# Reading a nanobody interface on major sperm protein, one substitution at a time

Target, major sperm protein from the nematode Bursaphelenchus (possibly one domain of it): MPVTLEPHEERRGSIYALSNSSSYSNLAETFNLHTEILPNKPHEPTFKLGLEPIDGACFRIDQNHSEPAHIRIFLENNTDQRQTFKIKTTLTEKLRAKPPLGIIEPHSELSIRISYNAKEIPDGLHYIAIYHIKLTDQTDEELKDLREFWKKNPNFDGVRRIVLNFEIDFADE

Starting binder, a nanobody: QVQLQESGGGLVQPGGSLRLSCAASGTDIEGSPFGWYRQAPGKERELVASIFTSGSLNYAESVEGRFTISRDNVKNTLYLQMNSLKPEDTAMYYCRDKQRDSWGQGTQVTVSS

Here is the predicted structure of the unmutated complex.
């Protein structure tokens, strides 16, 4: 069952009550807007999974058609342990991820489709953040509801932030 | 059309080395993420190593420190250097163009005394 990104996550004071927070806006200017990866915040653990925007991290918006723009994110679990992940974004009402959270078996991979439903280029700096937690001795019951699992286990094992870019696509011509 | 052809497999003693090659045509080896996968008898295919378009590398924990993925952009060829081979490395090895989801036919690696 697909799970959409919660539109109110930024308003709940989560670890990322972010709508282009001023600290990340300043960092983006410092790191050149061509950089697809934002640095971790102080004390955040290094991301340990493989991650690649397969088609690039740029939504190509077709203003002549109703279909959303899509990108694909390739997420790899190269570890010997199961990993759970979740995705958060600065564009909560305009982005959908499929799947937005899940489990990746050892030595396995997953393709995540991110869809942008609006037809205008959004203002400011936007990104997705992908978090993971290594699963060791968790029971099937503990993992039955991953949203609850993540609420109970706030100490994630890694995070990576990918800057999202947006362009008007004229390729139909 | 993407075509991927693996070579370099064979029979080797434990502790030995092999280098696998994956010659690519119809795709640029540096323009797409590529990976090596393996499938042992009775098991599911599993990821061994990846090289991303950025040049970043990712390895399965079971092979880290022993295997090295690389590419030669002039020859348009992906490589997997396998050192300190163990019997559990026995499998059919495949290369894959991840962007196009294209697979080679595989090359057999057998590690046995």
């Amino acid at each position: 069952m697909p799970v959409t990104l919660e539109p109110h996550e930024e308003r709940r004071g989560s670890i990322y009550a972010l709508s282009n927070s001023s600290s990340y806006s300043n960092l983006a200017e410092t790191f050149n807007l061509h950089t697809e990866i934002l640095p971790n915040k102080p004390h955040e653990p290094t991301f340990k999974l493989g991650l690649e925007p397969i088609d690039g991290a740029c939504f190509r918006i077709d203003q002549n058609h109703s279909e959303p723009a899509h990108i694909r994110i390739f997420l790899e679990n190269n570890t010997d342990q199961r990993q759970t992940f979740k995705i958060k974004t600065t564009l909560t009402e305009k982005l959908r991820a499929k799947p937005p959270l899940g489990i990746i078996e050892p030595h396995s991979e997953l393709s995540i489709r991110i869809s942008y439903n609006a037809k205008e280029i959004p203002d400011g700096l936007h990104y997705i953040a992908i978090y993971h937690i290594k699963l060791t001795d968790q029971t099937d019951e503990e993992l039955k509801d991953l949203r609850e699992f993540w609420k109970k286990n706030p100490n994630f094992d890694g995070v990576r932030r990918i800057v999202l870019n947006f362009e008007i696509d004229f390729a139909d011509e | 059309q993407v075509q991927l052809q693996e070579s370099g497999g064979g029979l080797v003693q434990p502790g030995g080395s092999l280098r696998l090659s994956c010659a690519a045509s119809g795709t640029d080896i540096e323009g797409s993420p590529f990976g090596w996968y393996r499938q042992a008898p009775g098991k599911e295919r599993e990821l061994v190593a990846s090289i991303f378009t950025s040049g970043s590398l990712n390895y399965a924990e079971s092979v880290e420190g022993r295997f090295t993925i690389s590419r030669d952009n002039v020859k348009n060829t992906l490589y997997l250097q396998m050192n300190s081979l163990k019997p559990e490395d026995t499998a059919m090895y495949y290369c894959r163009d991840k962007q196009r989801d294209s697979w080679g036919q595989g090359t057999q690696v057998t590690v046995s005394s």

Major sperm protein is best known for driving the crawling movement of nematode sperm. The site here combines strand residues G50, L51, E52, R72, F74, E76, H107, S108 and E109 with loop residues P53, I54, N78 and D80. It is rich in acids, with greasy patches at L51, I54 and F74.

In the starting model, the binder's F52 (CDR2) packs on the target's G50, L51, E52 and E76, while S50 and N58 hydrogen-bond to E76. In CDR3, R96 and K98 form salt bridges with E109 and E76, and Q99 sits at I54. P33 (CDR1) packs on E52. Binder numbers simply count along the chain, so they may differ from standard antibody schemes.

Every structure and outcome below is computed, with a model scoring each interface; nothing was measured in a lab. Each candidate is compared with the parent, the best design so far.

1. What does N58S/Q99Y do, with one substitution in CDR2 and one in CDR3? Result: the candidate is predicted to strengthen binding and becomes the new parent. S58 keeps the hydrogen bonds to the target's E76 and N78 but loses packing on N78. Y99 still packs on I54, without Q99's hydrogen bond to that residue's backbone. Tyrosine's larger aromatic surface may suit I54, but the pair cannot be separated.

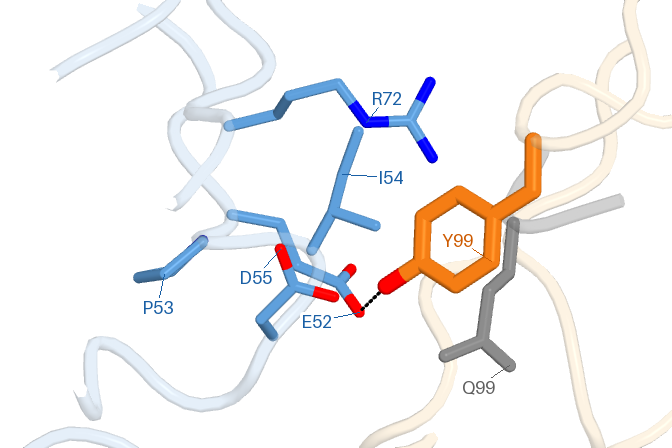
Close-up of Q99Y, with the old side chain gray, the new one orange, and target residues including I54 and R72 blue. Dashes in these pictures mark polar contacts in a single prediction; the text goes by what most predictions agree on, which may be fewer bonds.

2. How does the parent respond to G31D/S58N, which puts an acid in CDR1 and restores asparagine in CDR2? Result: this candidate is less likely to bind, by the model, and the parent stays. G31 had no steady contact with the target, whereas S58 hydrogen-bonded to E76 and N78. The new interface is not modelled reliably. An added negative charge may be unwelcome near so acidic a site, though asparagine's return could also contribute.

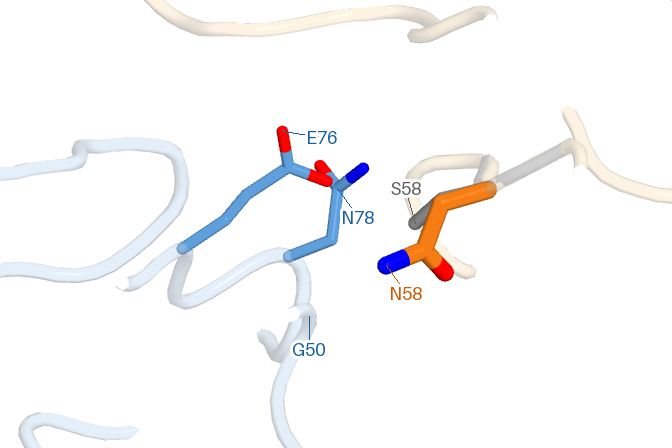
Close-up of S58N laid onto the parent's pose, with the target's G50, E76 and N78.

3. Can P33A/F52Y, a smaller CDR1 side chain plus a hydroxyl on the CDR2 aromatic, improve the fit? Result: the pair is expected to hurt binding, so the parent is kept. P33 only grazed the target's E52, while F52 packed on G50 and E52. No dependable pose shows what replaces those contacts. The added hydroxyl may suit this packing position poorly, but alanine changed alongside it.

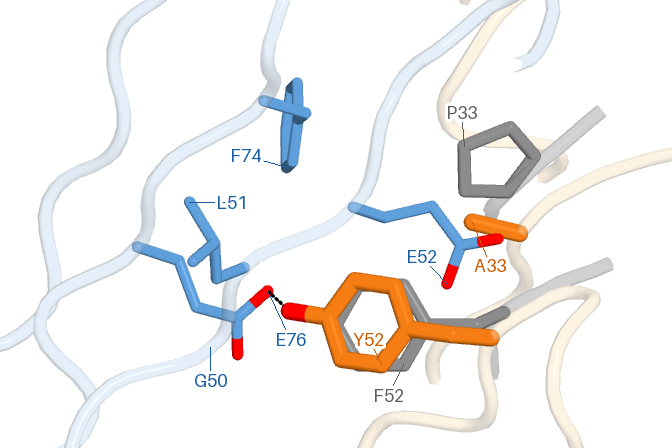
Close-up of F52Y and P33A, with target residues including G50, E52, F74 and E76.

4. What follows from S50M/Y99F, which makes one CDR2 and one CDR3 position less polar? Result: the candidate is predicted to weaken binding by a large margin, and the parent stands. S50 had hydrogen-bonded to the target's E76, and Y99 had packed on I54. The variant's own contacts are uncertain. Methionine's side chain cannot replace serine's hydroxyl as a hydrogen-bonding partner for E76, a likely part of the loss, but phenylalanine's share is unknown.

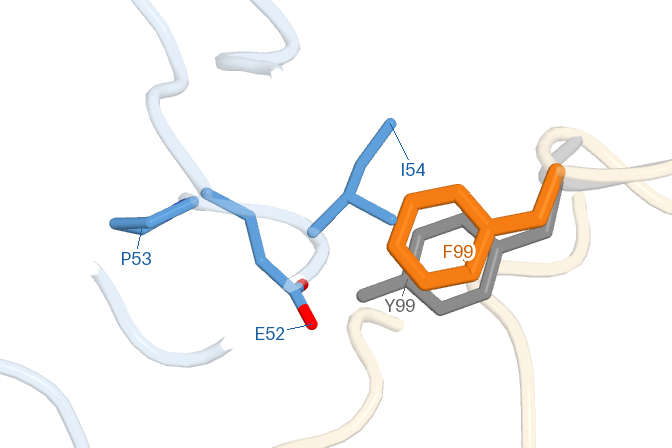
Close-up of Y99F laid onto the parent's pose, with the target's E52, P53 and I54.

5. Does position 58 tolerate S58V, a lone swap of a small polar side chain for a small greasy one? Result: S58V is predicted to destabilize the complex, and the parent remains. S58 had hydrogen-bonded to the target's E76 and N78. Although the variant's pose is unreliable, valine's side chain cannot form such bonds, which plausibly explains the decline. Because nothing else changed, this outcome belongs to position 58 alone.

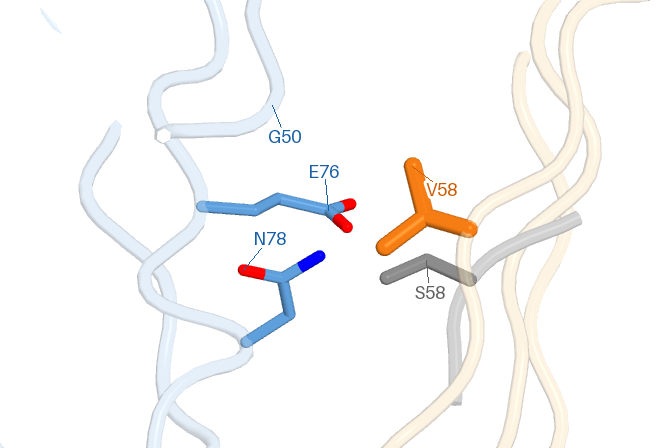
Close-up of S58V, with the target's G50, E76 and N78.

6. What does P33Y do, placing a large aromatic residue in CDR1? Result: this single substitution is predicted to strengthen binding greatly, and the candidate becomes the new parent. P33 merely brushed the target's E52; Y33 packs on E52, F74 and E76 and hydrogen-bonds to E76. F52 also regains packing on L51 and E76, while L47 loses N78 and K98 loses its packing on F74. Tyrosine's combination of ring and hydroxyl probably suits this mixed greasy and acidic patch.

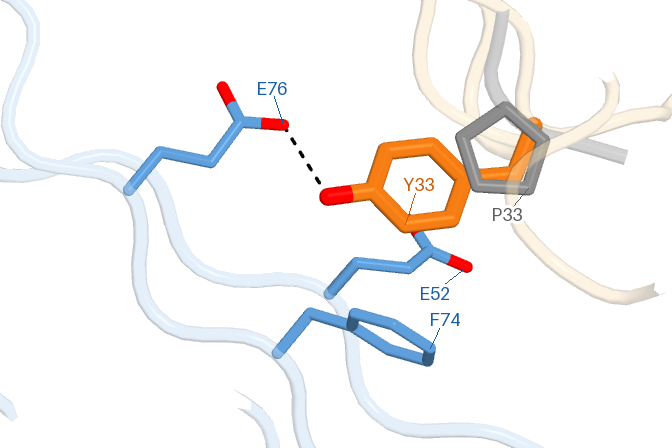
Close-up of P33Y, with the target's E52, F74 and E76.

7. Can Y33W/K98Y, a different aromatic in CDR1 and a new one in CDR3, do better? Result: the model finds the candidate much less likely to bind, so the parent carries on. Y33 had packed on the target's E52, F74 and E76 with a hydrogen bond to E76, and K98 had formed salt bridges with E76 and E109. The replacement contacts are unclear. Tryptophan is bulkier and lacks tyrosine's hydroxyl, which may matter here, but K98Y could be equally responsible.

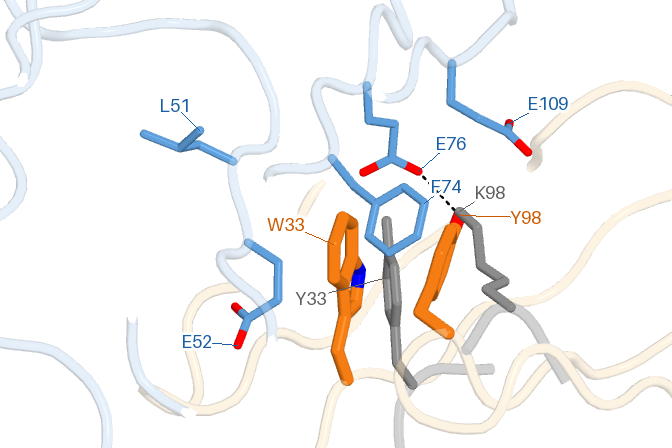
Close-up of Y33W and K98Y, with target residues including E52, F74, E76 and E109.

8. Would Y33R/Y99L, a positive charge in CDR1 and a leucine in CDR3, suit the site? Result: binding is predicted to weaken sharply, and the parent is unchanged. The substitutions replace Y33, with its contacts to the target's E52, F74 and E76, and Y99, which packed on I54. No trustworthy pose shows the new arrangement. Both remove an aromatic ring, a possible common cause; arginine's charge, at least, does not rescue the pair.

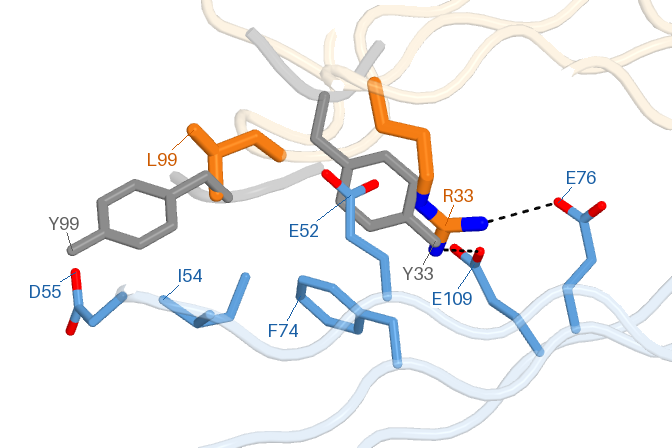
Close-up of Y33R and Y99L, with target residues including E52, I54, F74 and E76.

9. How does F52W/K98R fare, with a larger CDR2 aromatic and a CDR3 charge that stays positive? Result: the pair is expected to hurt binding badly, leaving the parent in place. F52 had packed on the target's G50, L51, E52 and E76, while K98 had bridged E76 and E109. The new pose is too uncertain to read. Tryptophan's extra bulk may fit poorly where phenylalanine sat, though arginine's effect cannot be ruled out.

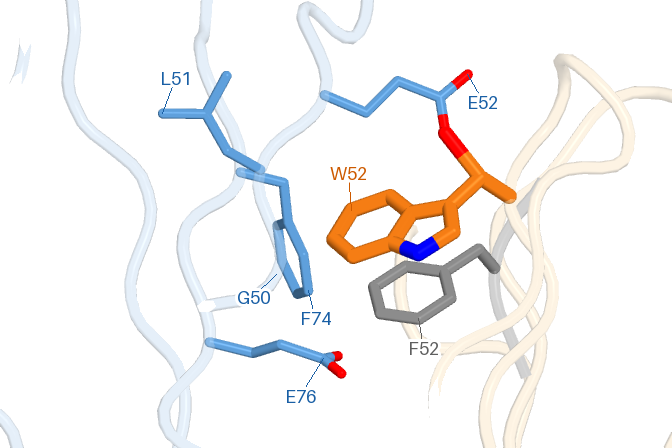
Close-up of F52W, with target residues including G50, L51, E52 and E76.

10. Is tryptophan a useful alternative in CDR3, tested alone as Y99W? Result: the model predicts essentially unchanged binding, and the parent is retained. Y99 packed on the target's I54. W99 instead packs on R72 and F74, and its backbone hydrogen-bonds to R72. Both side chains are large and aromatic, so one set of contacts may roughly compensate for the other.

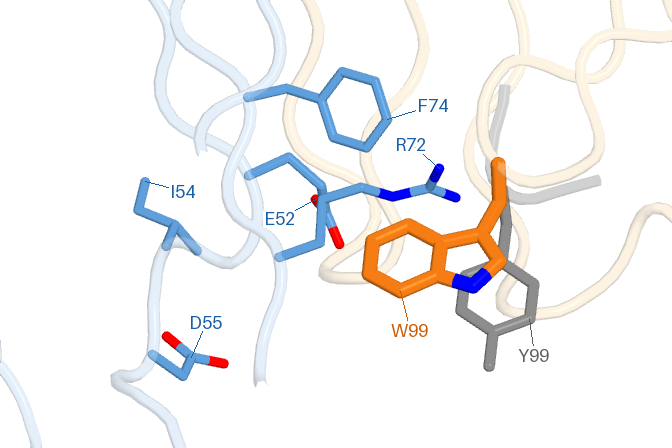
Close-up of Y99W, with target residues including I54, R72 and F74.

11. What happens with Y59D/K98S, an acid in CDR2 and a small polar residue in CDR3? Result: the candidate is predicted to destabilize the complex severely, and the parent holds. Y59 scarcely met the target's N78; D59's backbone hydrogen-bonds to it. S98 trades K98's salt bridges with E76 and E109 for packing on F74 and a hydrogen bond to E109. Elsewhere, Y33 loses E52 and F52 loses L51. The new negative charge near D80 may hurt, but the two changes remain entangled.

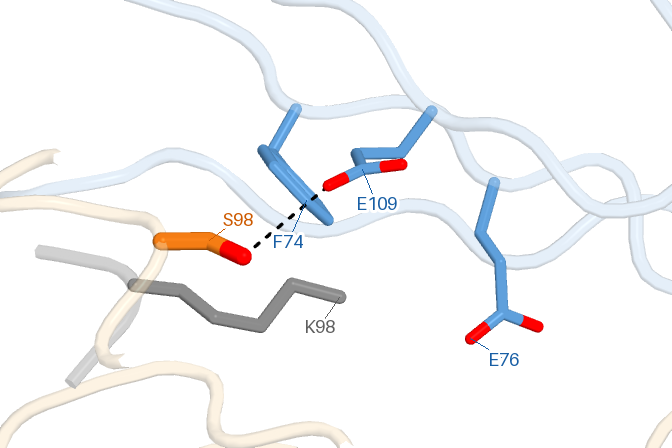
Close-up of K98S, with the target's F74, E76 and E109.

12. Can the design accommodate T53S/K98P, a trimmed CDR2 side chain and a proline in CDR3? Result: the pair is predicted to strengthen binding and becomes the new parent. S53 keeps both its backbone and side-chain hydrogen bonds to the target's E52, losing only packing. P98 gives up K98's salt bridges with E76 and E109 but packs on F74 and E109. The pose shifts, and Y37 gains S108 and a hydrogen bond to E109's backbone. Proline's nonpolar surface may suit F74, though credit stays shared.

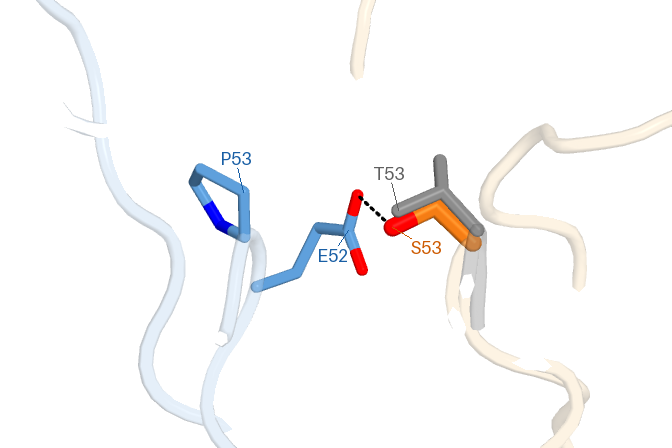
Close-up of T53S, with the target's E52 and P53.

13. What do F52P/R96S do, removing an aromatic ring from CDR2 and a charge from CDR3? Result: the candidate is far less likely to bind, by the model, so the parent stays. F52 had packed on the target's G50, L51, E52 and E76; P52 only skims P42 in a different pose. R96 had a salt bridge with E109, while S96 has no steady contact. Losing both the ring and the charge probably matters, in unknown proportions.

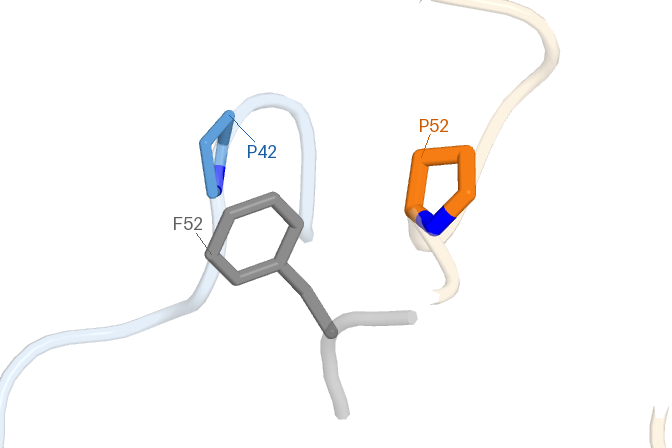
Close-up of F52P, with the old binder laid onto the new pose and the target's P42.

14. Does F52Y/S54G, which pairs an aromatic hydroxyl with a nearby glycine in CDR2, help? Result: it is predicted to weaken binding heavily, and the parent is kept. F52 had its broad packing on the target's G50, L51, E52 and E76; S54 had only a marginal touch on I54. The candidate's contacts cannot be read with confidence. Tyrosine's added polarity again may suit position 52 poorly, but glycine's contribution is unresolved.

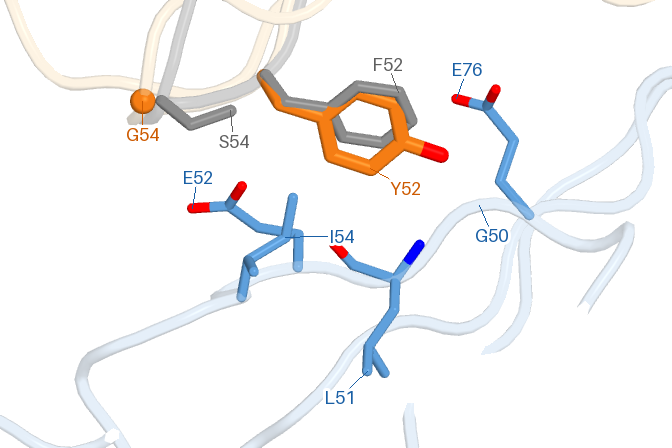
Close-up of F52Y and S54G laid onto the parent's pose, with target residues including G50, L51, E52 and I54.

15. Finally, what does S54V/Y59S do at two CDR2 positions on the edge of the interface? Result: the pair is expected to hurt binding strongly, and the parent remains. V54 loses S54's faint touch on the target's I54, and S59 meets N78 as lightly as Y59 did. Elsewhere, Y99 gains I54, but Y37 loses S108 and its hydrogen bond to E109's backbone, and E46 loses H107. These distant losses may contribute; the edited positions themselves explain little.

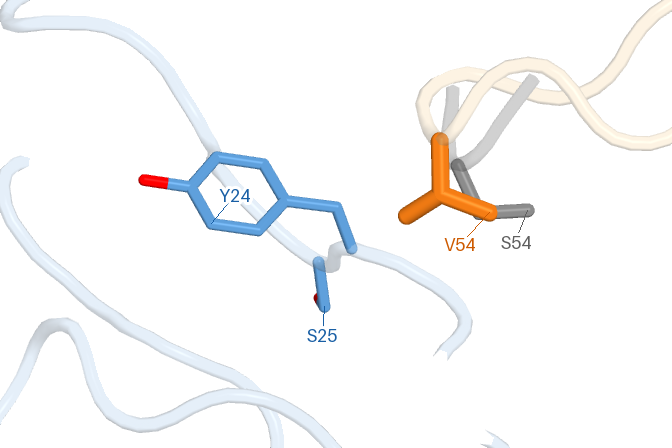
Close-up of S54V, with the old binder laid onto the new pose and the target's Y24 and S25.

The best design overall is the candidate from the twelfth trial. It carries P33Y, T53S, N58S, K98P and Q99Y, and is predicted to bind far better than the start.

Final binder: QVQLQESGGGLVQPGGSLRLSCAASGTDIEGSYFGWYRQAPGKERELVASIFSSGSLSYAESVEGRFTISRDNVKNTLYLQMNSLKPEDTAMYYCRDPYRDSWGQGTQVTVSS

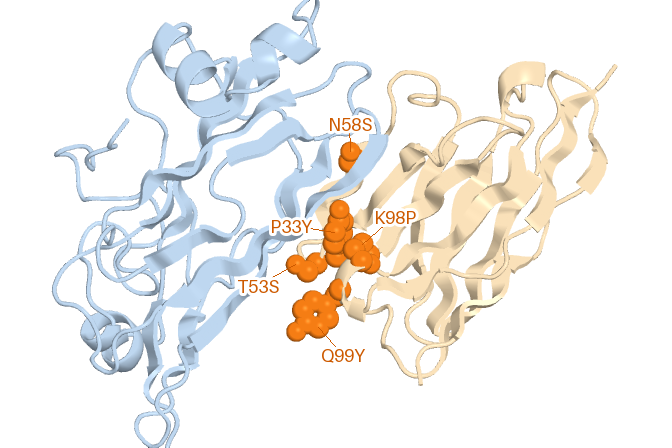
The whole final complex, with the target pale blue, the binder pale orange, and side chains that differ from the start shown as orange spheres.

What does this target want from a binder? The predictions most clearly favor tyrosine at 33, where a ring can pack on E52, F74 and E76 while a hydrogen bond reaches E76. That gain came from a single substitution; tryptophan and arginine there appeared only in losing pairs. Phenylalanine at 52 covers G50, L51, E52 and E76, and every pair that replaced it fared worse.

Small hydroxyl side chains suit the polar spots. Serine at 58 can hydrogen-bond to E76 and N78, and valine alone was predicted to be worse. Serine at 50 also reaches E76, although its only replacement was tested with another change.

In CDR3, a large aromatic at 99 looks sensible: tyrosine and tryptophan score about alike, while phenylalanine and leucine were tried only in losing pairs. Arginine at 96 offers a positive charge to E109. Proline at 98 works alongside serine at 53, so a salt bridge at 98 does not seem essential.

The predictions advise caution with added acids, since aspartate at 31 and at 59 each appeared in a losing pair. They also suggest keeping 52 aromatic without extra bulk or polarity, and not assuming that edge positions such as 54 and 59 are free to change. Where substitutions came together, these lessons remain tentative until each is tested alone.